The antibody covered a helical surface of a bacterial Acb2/Tad1 hairpin domain-containing protein. A cluster of arginine and lysine lay at one end, small residues and glutamates ran through the middle, and a leucine and a tryptophan formed a hydrophobic patch at the other end. A tyrosine and a leucine near the N-terminus flanked the site.

Target sequence: MENQNLSYGGKLVGLNNTPTGNELVYQFKKNVAAKIDTLNDLRATSESQEQKRLCSVAITELEGALLWAVKALTFDK

Starting antibody Fv: VH: QVQLQESGPGLVKPSETLSLTCTVSGFSVSIYGLHWVRQAPGKGLEWLGVIWDIDVPDYNTPFTSRLTISVDTSKNQFSLKLSSVTAADTAVYYCARMQVGAFAHWGQGTLVTVSS VL: EIVLTQSPDFQSVTPKEKVTITCRASQSVGHRLHWYQQKPDQSPKLLIKHVVFLESGIPSRFSGSGSGTDFTLTINSLEAEDAATYYCQQSSSLPWTFGQGTKLEIK

All structures and outcomes here were computed predictions, not laboratory measurements. Antibody residues are marked heavy or light and numbered sequentially along each chain; unmarked residues belong to the target. Each trial was compared with the baseline, the best design up to that point.

The first trial, light H31V, replaced a CDR-L1 histidine that rested against Trp68. The swap was predicted to be neutral and was not kept. Valine reached the same tryptophan, suggesting that this contact did not need a ring. Elsewhere, heavy Asp53 gained a salt bridge to Arg43.

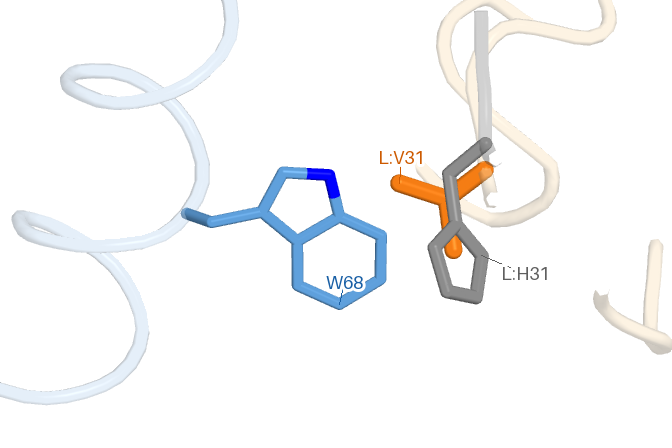
Light H31V beside Trp68, with the old side chain gray, the new one orange and the target blue. The close-ups each come from a single predicted structure, whose polar contacts are dashed; the discussion ignores those that don't recur across predictions.

Trial 2 paired heavy I31W, at a CDR-H1 residue that grazed Tyr8 and Lys11, with light H31I, at the Trp68 contact. The variant scored below the baseline. It could not be placed reliably on the target, so contacts offered no explanation, though tryptophan may have been too bulky.

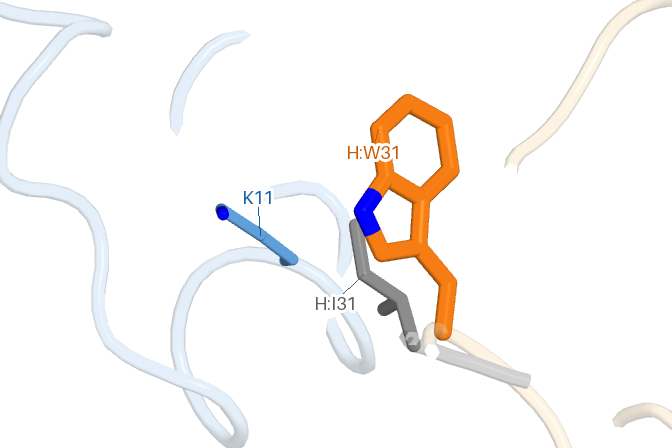
Heavy I31W near Lys11, with the variant laid onto the earlier design's pose.

Trial 3 combined heavy G33V and V100A. The CDR-H1 glycine had no consistent target contact, while the CDR-H3 valine lay against Glu63. Predicted affinity increased, and both swaps entered the baseline. Heavy Ala100 kept that packing and added a backbone hydrogen bond to Glu63, while heavy Val33 found no steady partner. Heavy Asp55 gained a salt bridge to Lys52 and heavy Gln99 a hydrogen bond to the Leu12 backbone, but light His50 lost its hydrogen bond to Trp68. The smaller alanine may have let the loop settle closer, although neither swap was tested alone.

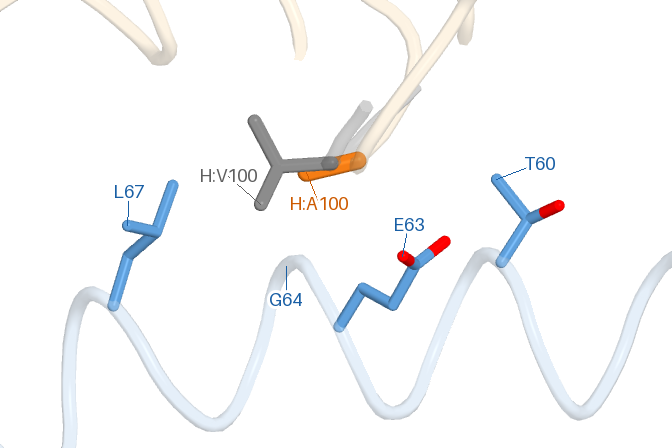
Heavy V100A among Thr60, Glu63, Gly64 and Leu67.

Trial 4 made heavy P57F, where the CDR-H2 backbone hydrogen-bonded to Arg53, and light F53D, where a CDR-L2 ring covered Leu67, Trp68 and Lys71. The design was predicted to bind far more weakly, and no reliable complex emerged. A carboxylate would be a poor partner for the hydrophobic patch, and losing the proline may also have loosened CDR-H2.

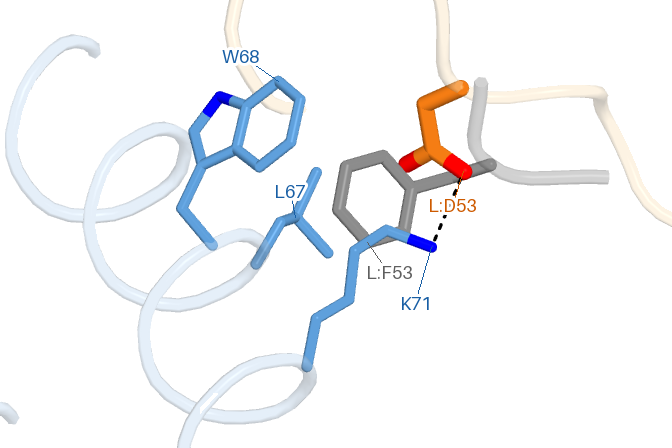
Light F53D facing Leu67, Trp68 and Lys71.

In trial 5, light F53L replaced the same ring, while heavy D58N altered a CDR-H2 aspartate that leaned on Arg53 and formed a salt bridge with it. Predicted affinity decreased sharply, and the binding mode was again uncertain. Either the lost charge or the lost aromatic face could have been responsible.

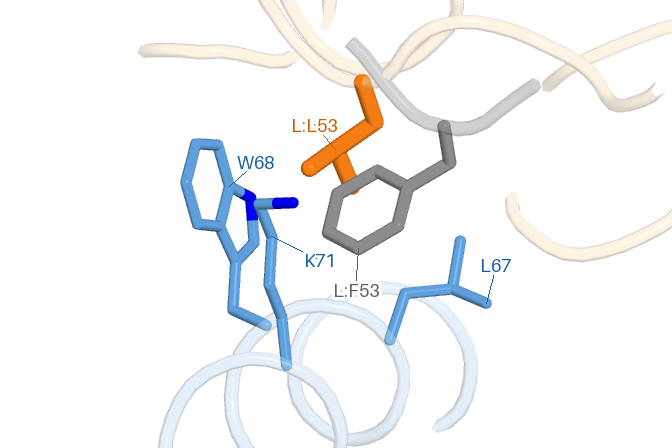
Light F53L beside Leu67, Trp68 and Lys71.

Trial 6, heavy Y32N, removed a CDR-H1 ring that touched Leu12. It scored about level with the baseline and was set aside. Asparagine made no lasting contact, and heavy Gln99 lost its bond to Leu12, so these interactions apparently contributed little in this design.

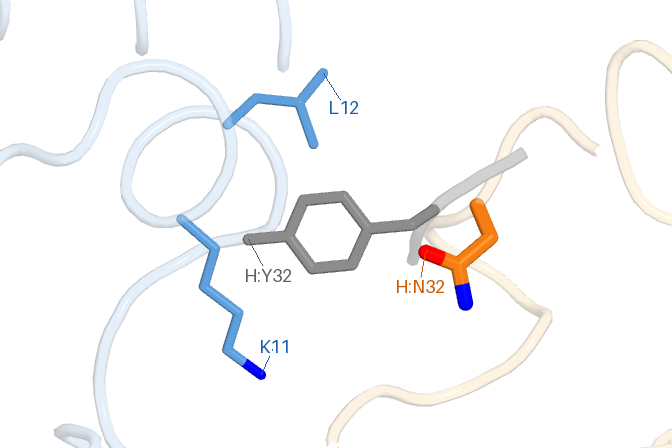
Heavy Y32N near Lys11 and Leu12.

Trial 7 tested heavy D53I, at a CDR-H2 aspartate just within reach of Arg43 and Lys52. Predicted affinity hardly moved, and the baseline stood. Isoleucine packed against Arg43, heavy Ile54 met Lys52, heavy Met98 met Thr60, and the heavy Ile31 backbone bonded to Tyr8. Losing the heavy Asp55 salt bridge and the heavy Gln99 hydrogen bond may have offset these gains.

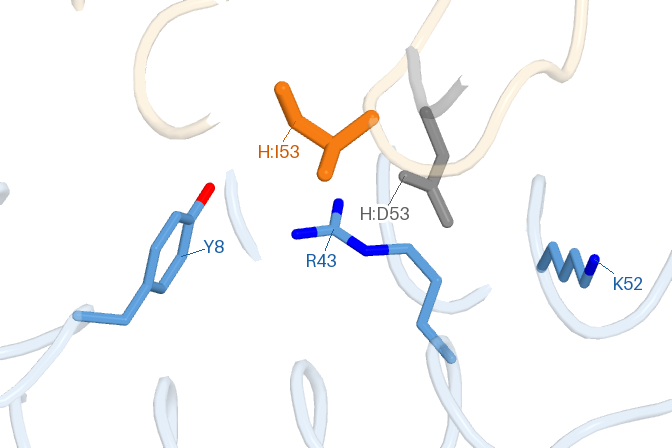
Heavy D53I with Tyr8, Arg43 and Lys52.

Trial 8, heavy I31V, shortened a side chain that now lay on Tyr8 and Lys11. The swap was predicted to be neutral and was not adopted. Valine held both contacts and added a backbone hydrogen bond to Tyr8, so isoleucine's extra carbon seemed dispensable.

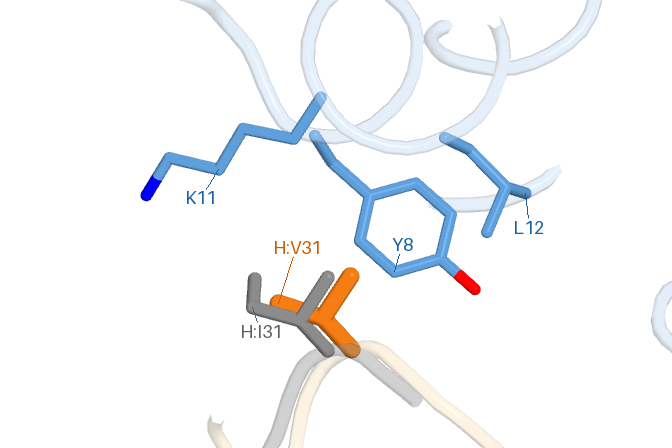
Heavy I31V beside Tyr8, Lys11 and Leu12.

Trial 9, heavy I31L, exchanged that same isoleucine for its isomer. The variant was predicted to bind much more tightly and became the baseline. Leucine packed against Tyr8, and its backbone hydrogen-bonded to both Tyr8 and Arg43. Heavy Tyr32 also reached Tyr8, while heavy Trp52 gained packing with Arg53 and a backbone hydrogen bond to Ser56. The heavy Asp55 salt bridge, heavy Gln99 hydrogen bond and heavy Asp58 packing were lost. Isoleucine and valine both branch at the beta carbon, next to the backbone, and moving the branch outward may have let the heavy loops sit more favorably.

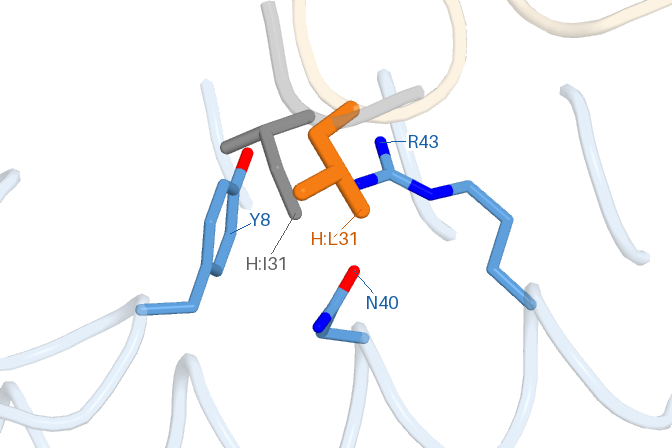
Heavy I31L with Tyr8, Asn40 and Arg43, the old binder laid onto the new pose.

Trial 10 joined heavy Y32T, at the ring now spanning Tyr8 and Leu12, with heavy M98I, at a CDR-H3 contact with Thr60. It scored far below the baseline. Threonine had no stable contact and isoleucine only brushed Thr60, so both probably lacked reach. The earlier tolerance of heavy Y32N cast suspicion on the methionine swap, but the tyrosine had since gained a partner.

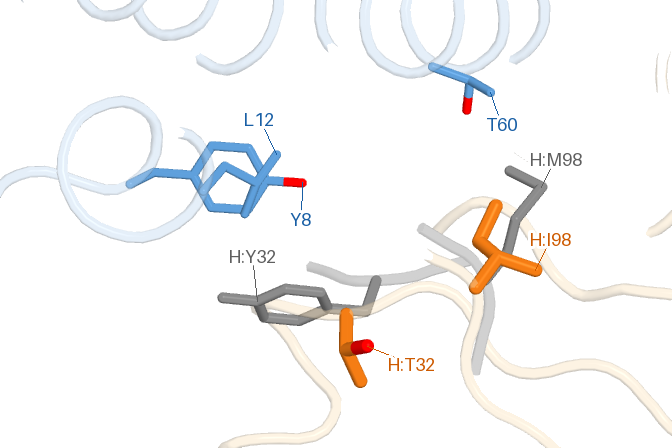
Heavy Y32T and M98I with Tyr8, Leu12 and Thr60.

Trial 11 introduced heavy A100H, at the alanine bonded to Glu63, and light H50I, at a CDR-L2 histidine lying over Gly64 and Leu67. The pair was predicted to be strongly deleterious and gave no dependable structure of the complex. Crowding by the new histidine or a poor fit of isoleucine against the helix were both plausible.

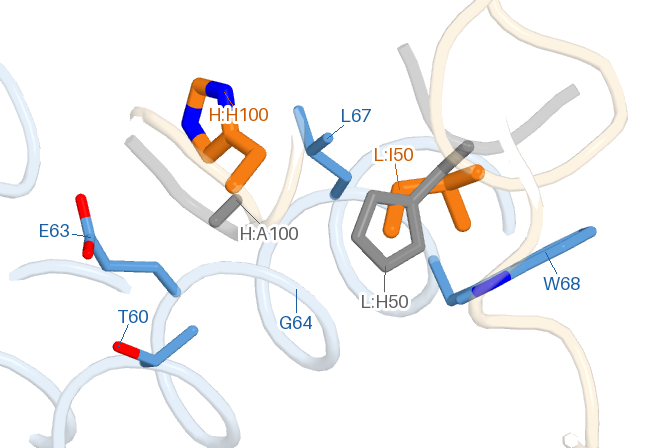
Heavy A100H and light H50I with Thr60, Glu63, Gly64, Leu67 and Trp68.

Trial 12 placed tyrosines at the Glu63 and Trp68 contacts through heavy A100Y and light H31Y. This design was predicted to bind much worse. Light Tyr31 still touched Trp68, and heavy Gln99 gained a hydrogen bond to Glu63. Heavy Tyr100 packed against Glu63 and Leu67 but lost the backbone hydrogen bond, and heavy Tyr32 left Tyr8. Valine at heavy position 100 had also lacked that bond, suggesting that larger side chains held the loop away.

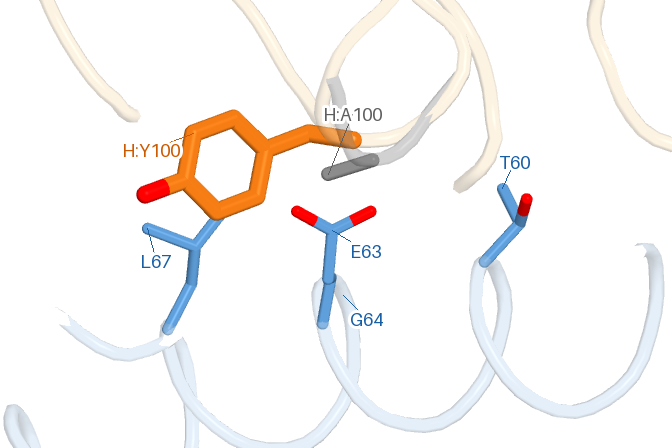
Heavy A100Y among Thr60, Glu63, Gly64 and Leu67.

Trial 13 combined heavy W52V, at a CDR-H2 tryptophan spanning Arg53, Ser56 and Val57, with light R32S, at a CDR-L1 salt bridge to Glu61. Predicted affinity decreased steeply, and the antibody's placement became uncertain. Giving up a broad ring and a charge pair together probably removed too much support, though their shares could not be separated.

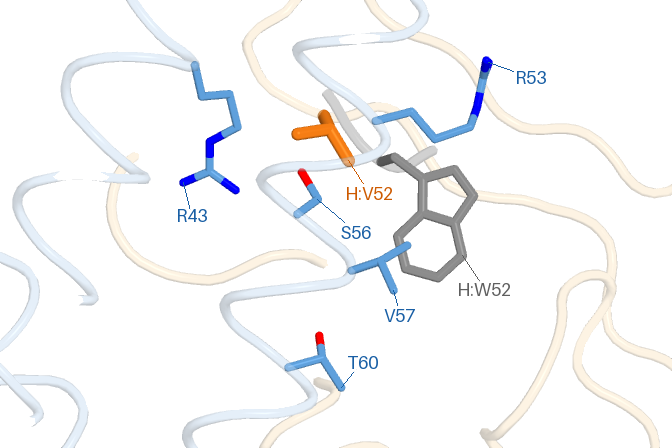
Heavy W52V with Arg43, Arg53, Ser56, Val57 and Thr60.

Trial 14 made heavy D53Y and Q99K. The aspartate by now lay against Arg43 and Lys52, with a salt bridge to the latter, while the CDR-H3 glutamine only skimmed Glu63. The variant was predicted to bind better, and both swaps were carried forward. Tyrosine kept the packing without the salt bridge, perhaps because a ring suits the long stems of arginine and lysine. Heavy Lys99 formed a salt bridge with Glu63 and a hydrogen bond to the Leu12 backbone. Either swap could have contributed.

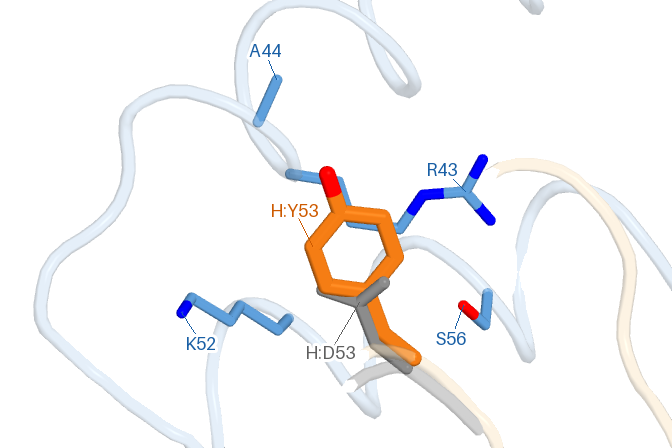
Heavy D53Y among Arg43, Ala44, Lys52 and Ser56.

Trial 15, heavy Y53D, took that ring off Arg43 and Lys52 while leaving heavy Lys99 in place. It scored far below the baseline. Aspartate regained the Lys52 salt bridge but not the packing. Heavy Trp52 lost its Val57 contact and Ser56 hydrogen bond, and heavy Tyr32 lost Tyr8. The ring thus appeared to matter more than the charge pair here, and heavy Lys99 seemed unable to supply the gain alone.

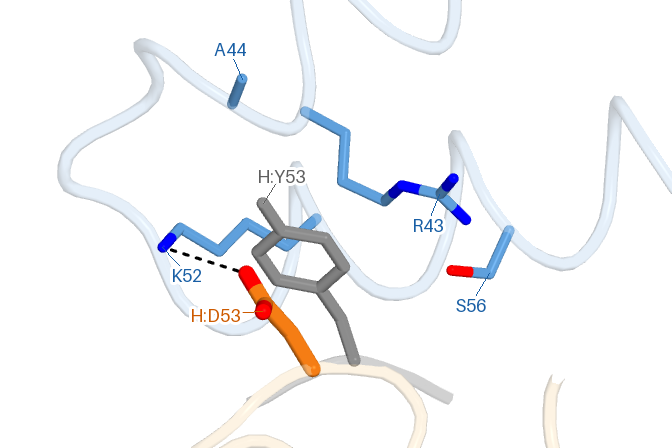
Heavy Y53D among Arg43, Ala44, Lys52 and Ser56.

Trial 16 paired heavy W52L, at the tryptophan over Arg53, Ser56 and Val57, with light K49S, at a framework lysine resting on Leu67. The design was predicted to bind much more weakly. Leucine retained Arg53 and the backbone bond to Ser56 but no longer packed against Ser56 or Val57, and serine scarcely reached Leu67. Heavy Tyr53 picked up Ala44, whereas heavy Tyr32 lost Tyr8 and heavy Val56 lost Gln49. Reduced coverage of the helix by either or both swaps was the likely cause.

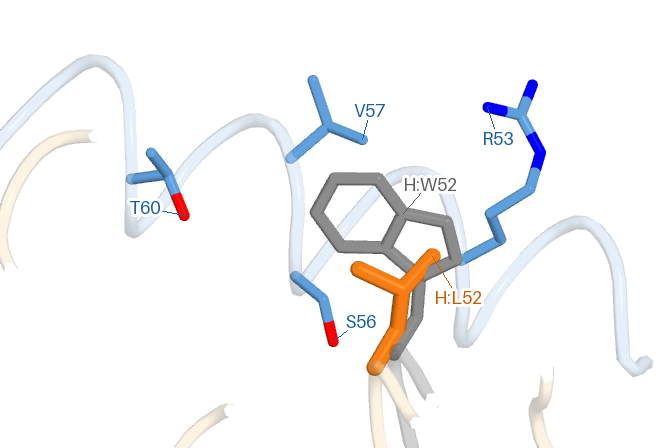
Heavy W52L beside Arg53, Ser56, Val57 and Thr60.

Trial 17, heavy L31G, removed the side chain lying on Tyr8. Predicted affinity was essentially unchanged, and leucine stayed. Glycine preserved the backbone hydrogen bond to Tyr8, although neither it nor heavy Tyr32 packed against that ring. Leucine's earlier advantage may therefore have come more from removing beta branching than from its own packing.

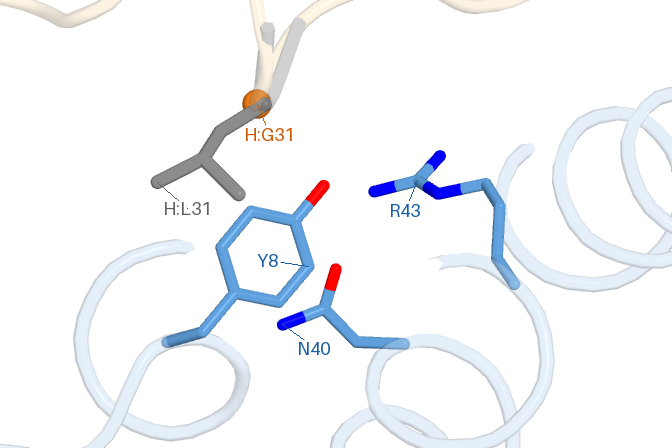
Heavy L31G near Tyr8, Asn40 and Arg43.

The best design overall was that of trial 14, carrying heavy I31L, G33V, D53Y, Q99K and V100A with an unchanged light chain. Its interface was modelled with confidence, and it was predicted to bind far more tightly than the start.

Final antibody Fv: VH: QVQLQESGPGLVKPSETLSLTCTVSGFSVSLYVLHWVRQAPGKGLEWLGVIWYIDVPDYNTPFTSRLTISVDTSKNQFSLKLSSVTAADTAVYYCARMKAGAFAHWGQGTLVTVSS VL: EIVLTQSPDFQSVTPKEKVTITCRASQSVGHRLHWYQQKPDQSPKLLIKHVVFLESGIPSRFSGSGSGTDFTLTINSLEAEDAATYYCQQSSSLPWTFGQGTKLEIK

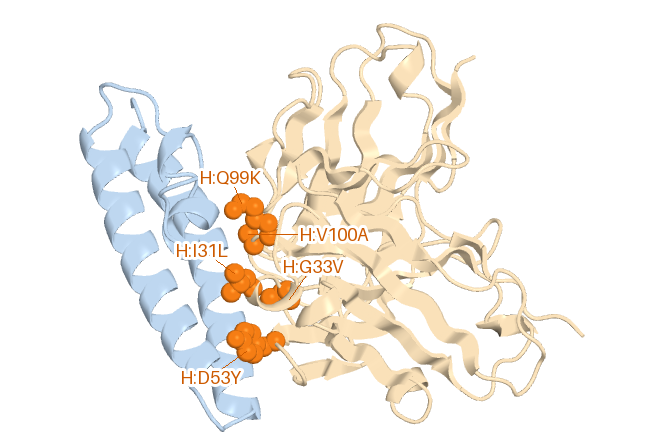
The whole final complex, with the target pale blue, the binder pale orange and side chains that differ from the start as orange spheres.

The predictions favored aromatic packing on the target's basic end, with heavy Tyr53 against Arg43 and Lys52 and heavy Trp52 across Arg53, Ser56 and Val57. Near Tyr8, they favored a residue without beta branching at heavy position 31, where leucine and glycine scored alike. At Glu63, the preferred arrangement was a small heavy Ala100 bonding through its backbone beside a positive heavy Lys99. Heavy Met98 supplied a long hydrophobic contact with Thr60, and light Phe53 covered Leu67 and Trp68, supported by light Lys49 and His50. Salt bridges from heavy Asp58 to Arg53 and light Arg32 to Glu61 accompanied this packing.

The clearest thing to avoid was trading heavy Tyr53 for aspartate, despite the positive charges nearby. The predictions also disfavored designs that enlarged heavy Ala100, shrank heavy Trp52, replaced light Phe53 or heavy Met98, or broke the salt bridges to Arg53 or Glu61, although each of those warnings rested on paired swaps.